Engineer: A tryptophan on one of the target's helices sits in the site where a nanobody meets DNA-entry nuclease.

The target sequence is MRETKQRRKVLDENDRMDGITFDKLGRMNYHPDFHTNHKSRMSLDEIIYMCKYYEIDGPRTISFAIGRTEHTVMSKVYLLRKAGNFEKYKFMTDDEWLELIS

The starting nanobody is QVQLVESGGSLVQPGGSLRLSCAASGRTSFIKVTGWFRQAPGKEREFVAAINLISGSTNYADSAKGRFTLSRDNTKNTVYLQMNSLKPDDTAVYYCAAATRAPRLRDAEFYDYWGQGTQVTVSS

Predicted complex (target, then binder):
């Protein structure tokens, strides 16, 4: 058996030499160079930013913007929607936002 | 709403170093990205470097990698560009820019606020 055939089978996203791996949904798993805020508590400023731009930019872009995995971003948005809080943050005015984080 | 003021531009010999500063005032809490662009005479404005103020991640143009370093003050209203090993090709007006979103750090059109520029000249 030739290595060429086995290299074709192994050429998926989780075989990368740079340590970048992906889950079954194609979302990047934790990597320290990209997810610098991983496991830290999400601040109110981050939550409002995420809610305002999640539907515009999508979970991958938000993930890189706030330094957290797509899984974390998507899970947080899910919980905020379930609690009825997502739209409150999405439509928060800049003055309201500034008062909350100042 | 936001004012940006660059400083630190100067005349320097090839191989020299400069530190540029970008001081922000006004409604700075909404700034999520600070970037540096430059424009040499007769050329288009080009991306140099940017820092994501949420994540701390940095992004450098190929021409800047290994020579330029972004940092920010602990007070969070000033971003610095340390420029080492300067070359005549680095001669330009350097502009600080700020954005309230971070989807495209290299694209000047996504930056909402701009400074007046500071001249950097690298000459013998």
């Amino acid at each position: 058996m030739r290595e060429t055939k086995q290299r074709r089978k192994v050429l998926d996203e989780n075989d990368r030499m740079d340590g970048i791996t992906f889950d079954k949904l194609g979302r990047m798993n934790y990597h320290p160079d990209f997810h610098t805020n991983h496991k830290s508590r999400m601040s109110l400023d981050e939550i409002i930013y995420m809610c305002k731009y999640y539907e515009i930019d999508g979970p991958r872009t938000i993930s890189f913007a706030i330094g957290r995995t797509e899984h974390t971003v998507m899970s947080k948005v899910y919980l905020l929607r379930k609690a009825g809080n997502f739209e409150k943050y999405k439509f928060m005015t800049d003055d309201e936002w500034l008062e909350l984080i100042s | 709403q936001v004012q940006l003021v660059e400083s630190g531009g100067s005349l320097v010999q090839p191989g020299g170093s400069l530190r540029l500063s970008c001081a922000a005032s006004g409604r700075t809490s909404f700034i999520k990205v600070t970037g540096w662009f430059r424009q040499a005479p007769g050329k288009e404005r080009e991306f140099v470097a940017a820092i994501n103020l949420i994540s701390g991640s940095t992004n450098y143009a190929d021409s800047a990698k290994g020579r330029f370093t972004l940092s920010r003050d602990n007070t969070k209203n000033t971003v610095y560009l340390q420029m080492n090993s300067l070359k005549p090709d680095d001669t330009a007006v350097y502009y600080c820019a700020a954005a309230t979103r971070a989807p495209r750090l290299r694209d000047a059109e996504f930056y909402d606020y701009w400074g007046q520029g500071t001249q950097v000249t690298v000459s013998s």

What surrounds that tryptophan?

Analyst: It is Trp97, in a mostly helical site with Tyr49, Tyr53, Leu98 and the acidic Asp45, Asp57 and Asp95. Numbering runs sequentially along each chain, without an antibody scheme. All structures and binding effects here are computed estimates that no experiment has tested.

Engineer: The starting design is our reference, the design to beat. What happens with S29T in CDR1 and P103L in CDR3?

Analyst: Predicted binding is much weaker. The binder's Ser29 only grazes target Leu98 and Ile101, and its Pro103 grazes Asp57 and Thr61. Both swaps add bulk, but the variant has no reliable pose, and neither can be blamed alone.

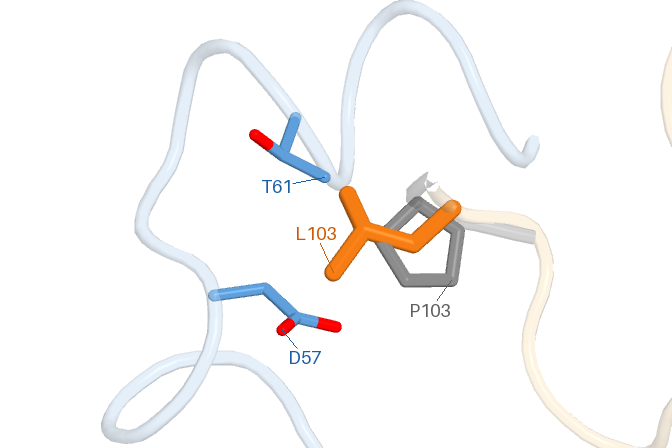
P103L overlaid on the reference pose near Asp57 and Thr61, with the old side chain gray, the new one orange and target residues blue. The close-ups each come from a single predicted structure, whose polar contacts are dashed; the text goes by what most predictions agree on, which may be fewer bonds.

Engineer: And F30Y in CDR1?

Analyst: That brings a large predicted loss. The binder's Phe30 rests against target Asp94, Trp97 and Leu98. Tyrosine adds only a hydroxyl, which may be hard to accommodate on this largely nonpolar patch, though the pose is too uncertain to confirm it.

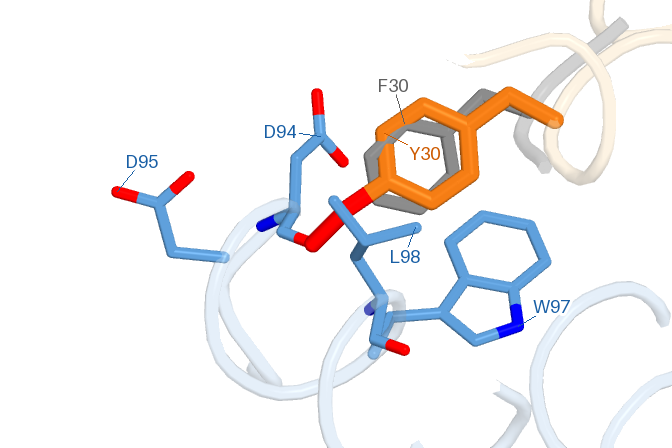
F30Y beside target Asp94, Asp95, Trp97 and Leu98.

Engineer: What about R101S in CDR3?

Analyst: The modelled interface deteriorates sharply, leaving no dependable pose. The binder's Arg101 lies against target Tyr53 and forms a salt bridge with Asp57. Serine presumably lacks both the reach and the charge for those roles.

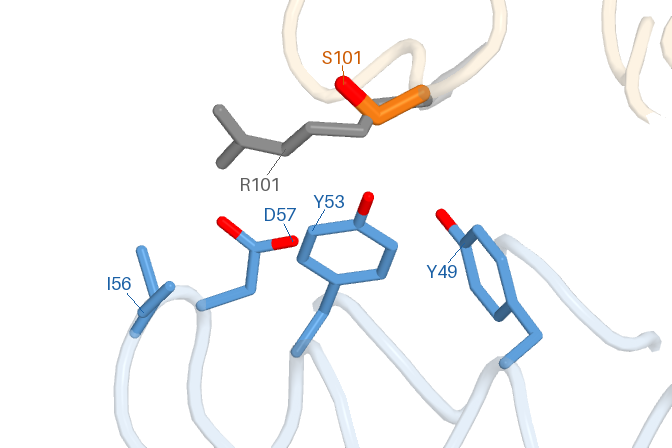
R101S overlaid on the reference pose, with target Tyr49, Tyr53, Ile56 and Asp57.

Engineer: How does K32F in CDR1 fare?

Analyst: It is predicted to be strongly deleterious. The binder's Lys32 lays its chain against target Tyr49 and Trp97 while pairing its charge with Asp45. The variant's placement is uncertain, but a neutral ring would leave that acid without its partner.

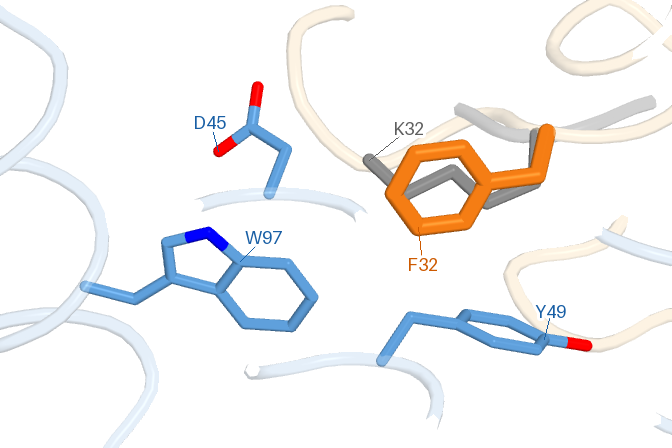
K32F with target Asp45, Tyr49 and Trp97.

Engineer: Suppose F30Y comes with N52E in CDR2.

Analyst: Predicted binding is far weaker, with no trustworthy pose. The binder's Asn52 hydrogen-bonds to the backbone of target Ala65, and glutamate would bring negative charge to an acidic site. However, F30Y already causes a large predicted loss alone, so the effect of N52E is unresolved.

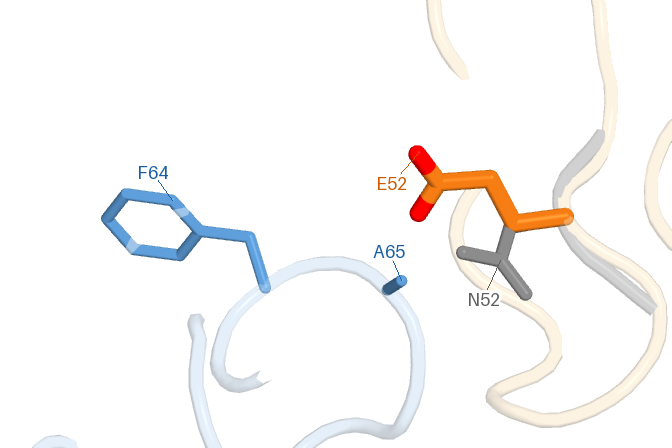
N52E overlaid on the reference pose near target Phe64 and Ala65.

Engineer: What does I54T do in CDR2?

Analyst: It gives a large predicted loss. The binder's Ile54 nestles against target Glu46, Tyr49 and Ile66, with a backbone hydrogen bond to Asn37. No clear pose emerges for threonine, which is probably too small and polar to fill that space.

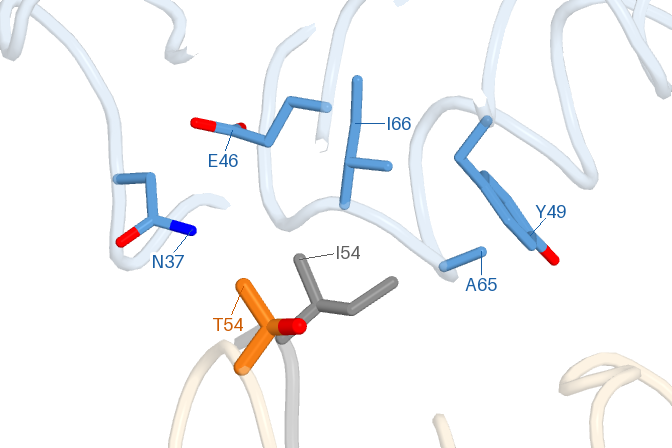
I54T overlaid on the reference pose among target Asn37, Glu46, Tyr49 and Ile66.

Engineer: And R101Y?

Analyst: The modelled interface deteriorates greatly, and the pose is again unreliable. A ring could in principle replace arginine's packing on target Tyr53, but not its salt bridge to Asp57. Together with the serine result, this suggests that the positive charge matters.

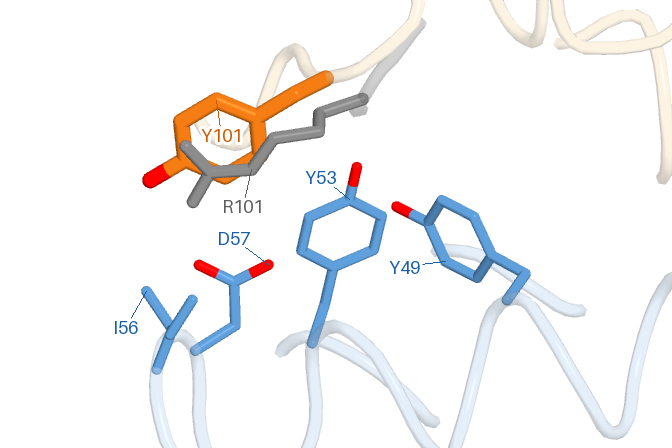
R101Y overlaid on the reference pose, with target Tyr49, Tyr53, Ile56 and Asp57.

Engineer: How about F30N with S57Y in CDR2?

Analyst: The pair is predicted to be highly deleterious. Asparagine replaces the ring lying on target Trp97 and Leu98, while tyrosine adds bulk where the binder's Ser57 just brushes Asp33 and Thr36. Either could contribute, and there is no credible pose to inspect.

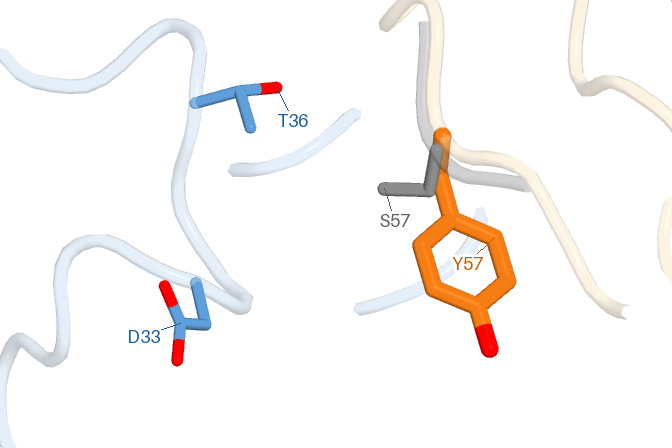
S57Y overlaid on the reference pose near target Asp33 and Thr36.

Engineer: What comes of F30L?

Analyst: Predicted binding is stronger, and this becomes the reference. Leucine keeps phenylalanine's contacts with target Asp94, Trp97 and Leu98. In addition, the binder's Arg27 now packs against Leu98 and its Ser29 against Ile101. A smaller hydrophobic side chain may let CDR1 settle closer to the helix.

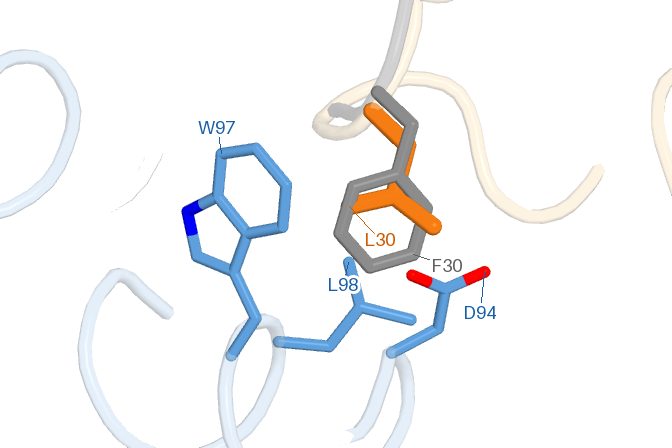
F30L with target Asp94, Trp97 and Leu98.

Engineer: From there, what does L30N do?

Analyst: The predicted loss is large. Asparagine retains target Leu98 but loses Asp94 and Trp97, and the binder shifts position. Since it is close to leucine in size, its polarity is the likely problem.

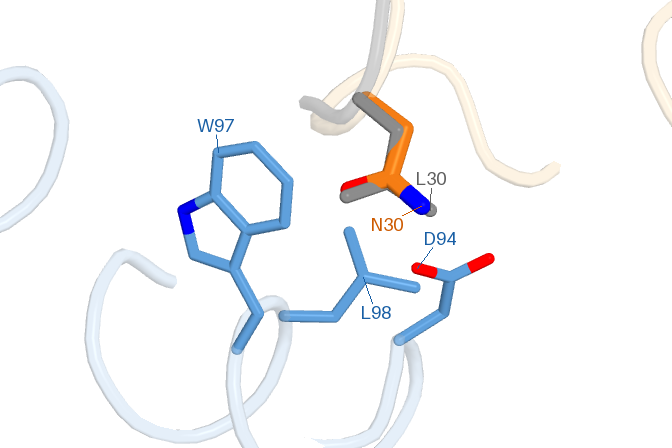
L30N with target Asp94, Trp97 and Leu98.

Engineer: And S29T together with L30N?

Analyst: Predicted binding is much weaker than for the reference. The binder's Asn30 again holds only target Leu98, and Thr29 merely skims Leu98 and Ile101, whereas serine packs on Ile101. L30N alone could account for the outcome, so this step says little about threonine.

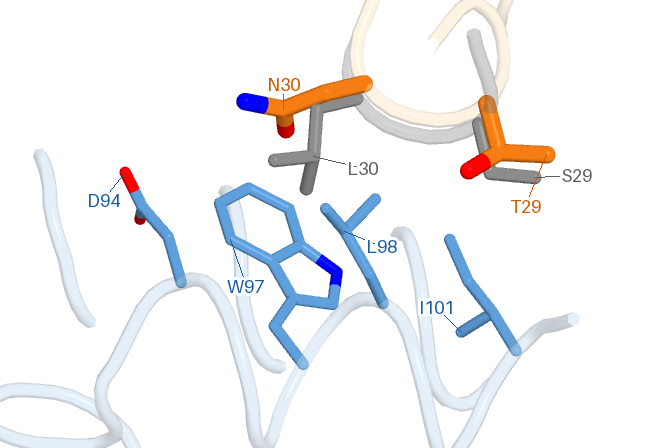
S29T and L30N beside target Asp94, Trp97, Leu98 and Ile101.

Engineer: What about L30W with P103W?

Analyst: The modelled interface deteriorates, so Leu30 and Pro103 stay. The binder's Trp30 keeps target Asp94 and Leu98 but loses Trp97, perhaps because it is too bulky to sit well. Trp103 hardly reaches Asp57 and Thr61, and loses proline's faint contact with Tyr49. The two effects cannot be separated.

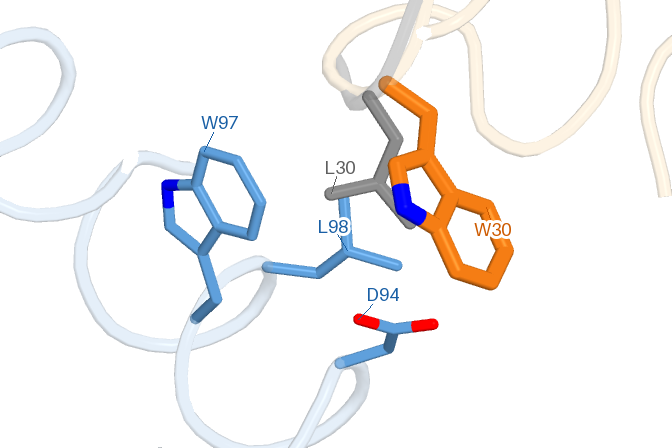
L30W with target Asp94, Trp97 and Leu98.

Engineer: How does P103V fare?

Analyst: It yields a predicted gain and joins Leu30 in the reference. Like proline, valine only brushes target Asp57 and Thr61, and the slight contact with Tyr49 disappears. The contacts do not explain the gain.

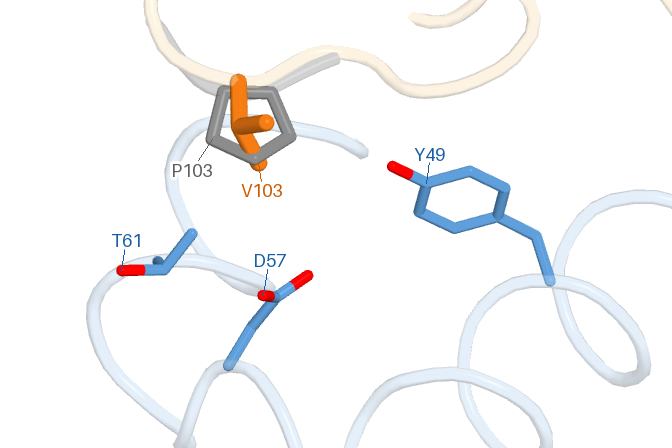
P103V near target Tyr49, Asp57 and Thr61.

Engineer: And S55A in CDR2?

Analyst: That is predicted to be neutral, and the reference keeps Ser55. Both residues hydrogen-bond to target Thr36 through the binder's backbone, so the hydroxyl appears dispensable.

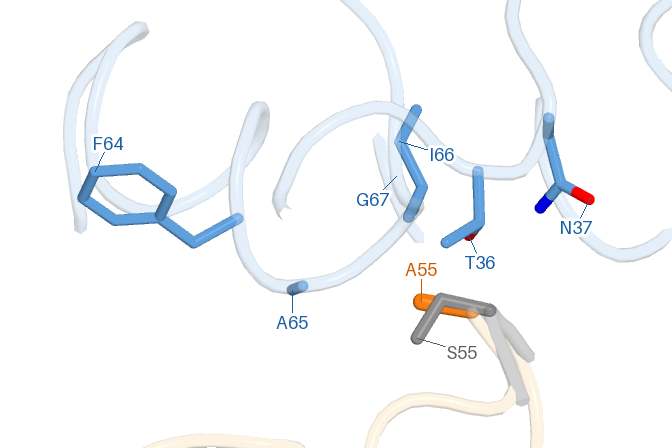
S55A near target Thr36, Asn37, Ala65 and Ile66.

Engineer: What happens with V33A in CDR1 and S57T?

Analyst: The modelled interface improves, and both swaps enter the reference. Binder position 33 has no stable target contact before or after, and Thr57, like serine, only grazes target Asp33 and Thr36. Elsewhere, the binder's Val103 now packs against Thr61. That suggests an indirect adjustment, which cannot be credited to either swap alone.

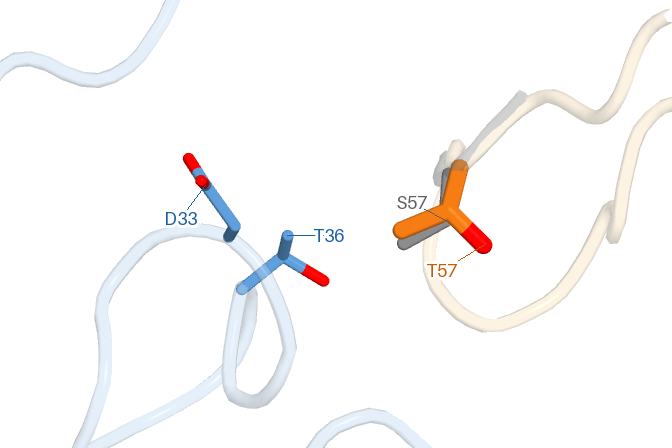
S57T near target Asp33 and Thr36.

Engineer: And I54L?

Analyst: Predicted binding is essentially unchanged, so Ile54 stays. Leucine preserves the backbone hydrogen bond to target Asn37 and the packing on Tyr49 and Ile66, and adds Ala65. Set beside threonine, it suggests that nonpolar bulk matters more here than exact branching.

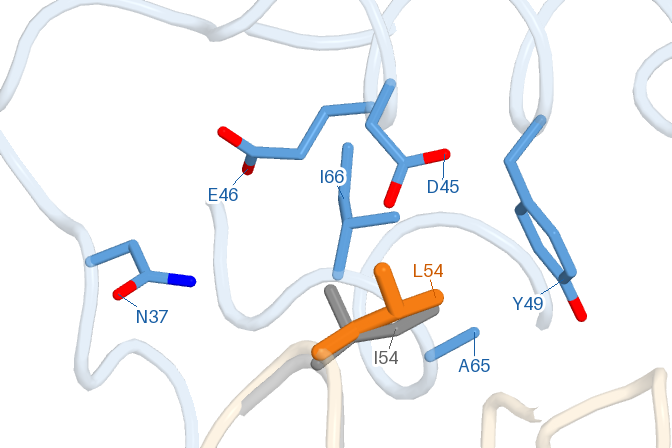
I54L among target Asn37, Tyr49, Ala65 and Ile66.

Engineer: Which design comes out best overall?

Analyst: The one carrying F30L, V33A, S57T and P103V. Its interface is modelled with confidence, and its predicted binding is far stronger than the starting design's.

Its sequence is QVQLVESGGSLVQPGGSLRLSCAASGRTSLIKATGWFRQAPGKEREFVAAINLISGTTNYADSAKGRFTLSRDNTKNTVYLQMNSLKPDDTAVYYCAAATRAVRLRDAEFYDYWGQGTQVTVSS

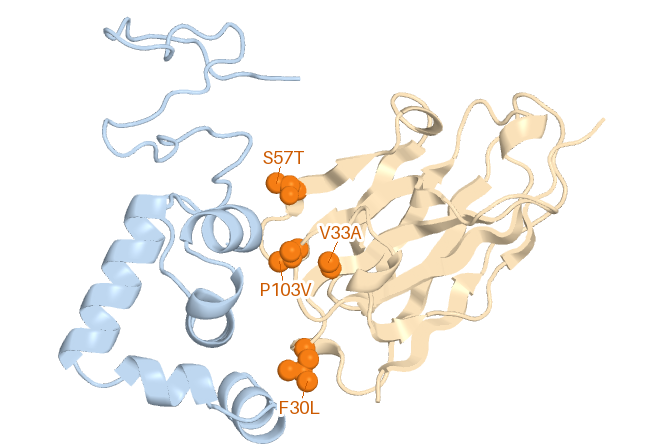
The final complex, with the target pale blue, the binder pale orange and the side chains that differ from the start as orange spheres.

Engineer: So what does this target want from a binder?

Analyst: The predictions favor long, positively charged side chains that pack against the target while reaching its acids. The binder's Lys32 pairs with Asp45 beside Tyr49 and Trp97, Arg101 with Asp57 beside Tyr53, and Arg27 with Asp95 beside Leu98, although Arg27 is never varied.

They also favor medium-sized aliphatic residues: leucine at binder position 30 against Trp97 and Leu98, isoleucine or leucine at 54 against Tyr49 and Ile66, and valine at 103 by Thr61. Hydrogen bonds involving backbone atoms complete the interface, from the binder's Asn52, Ile54, Ser55 and Ala102 to target Ala65, Asn37, Thr36 and Tyr49 respectively. Ala33 and Thr57 in the binder are supported only as a pair.

The models argue against removing the charge at binder positions 32 or 101, putting polar groups at 30 or 54 and, less certainly, placing a very bulky ring at 30.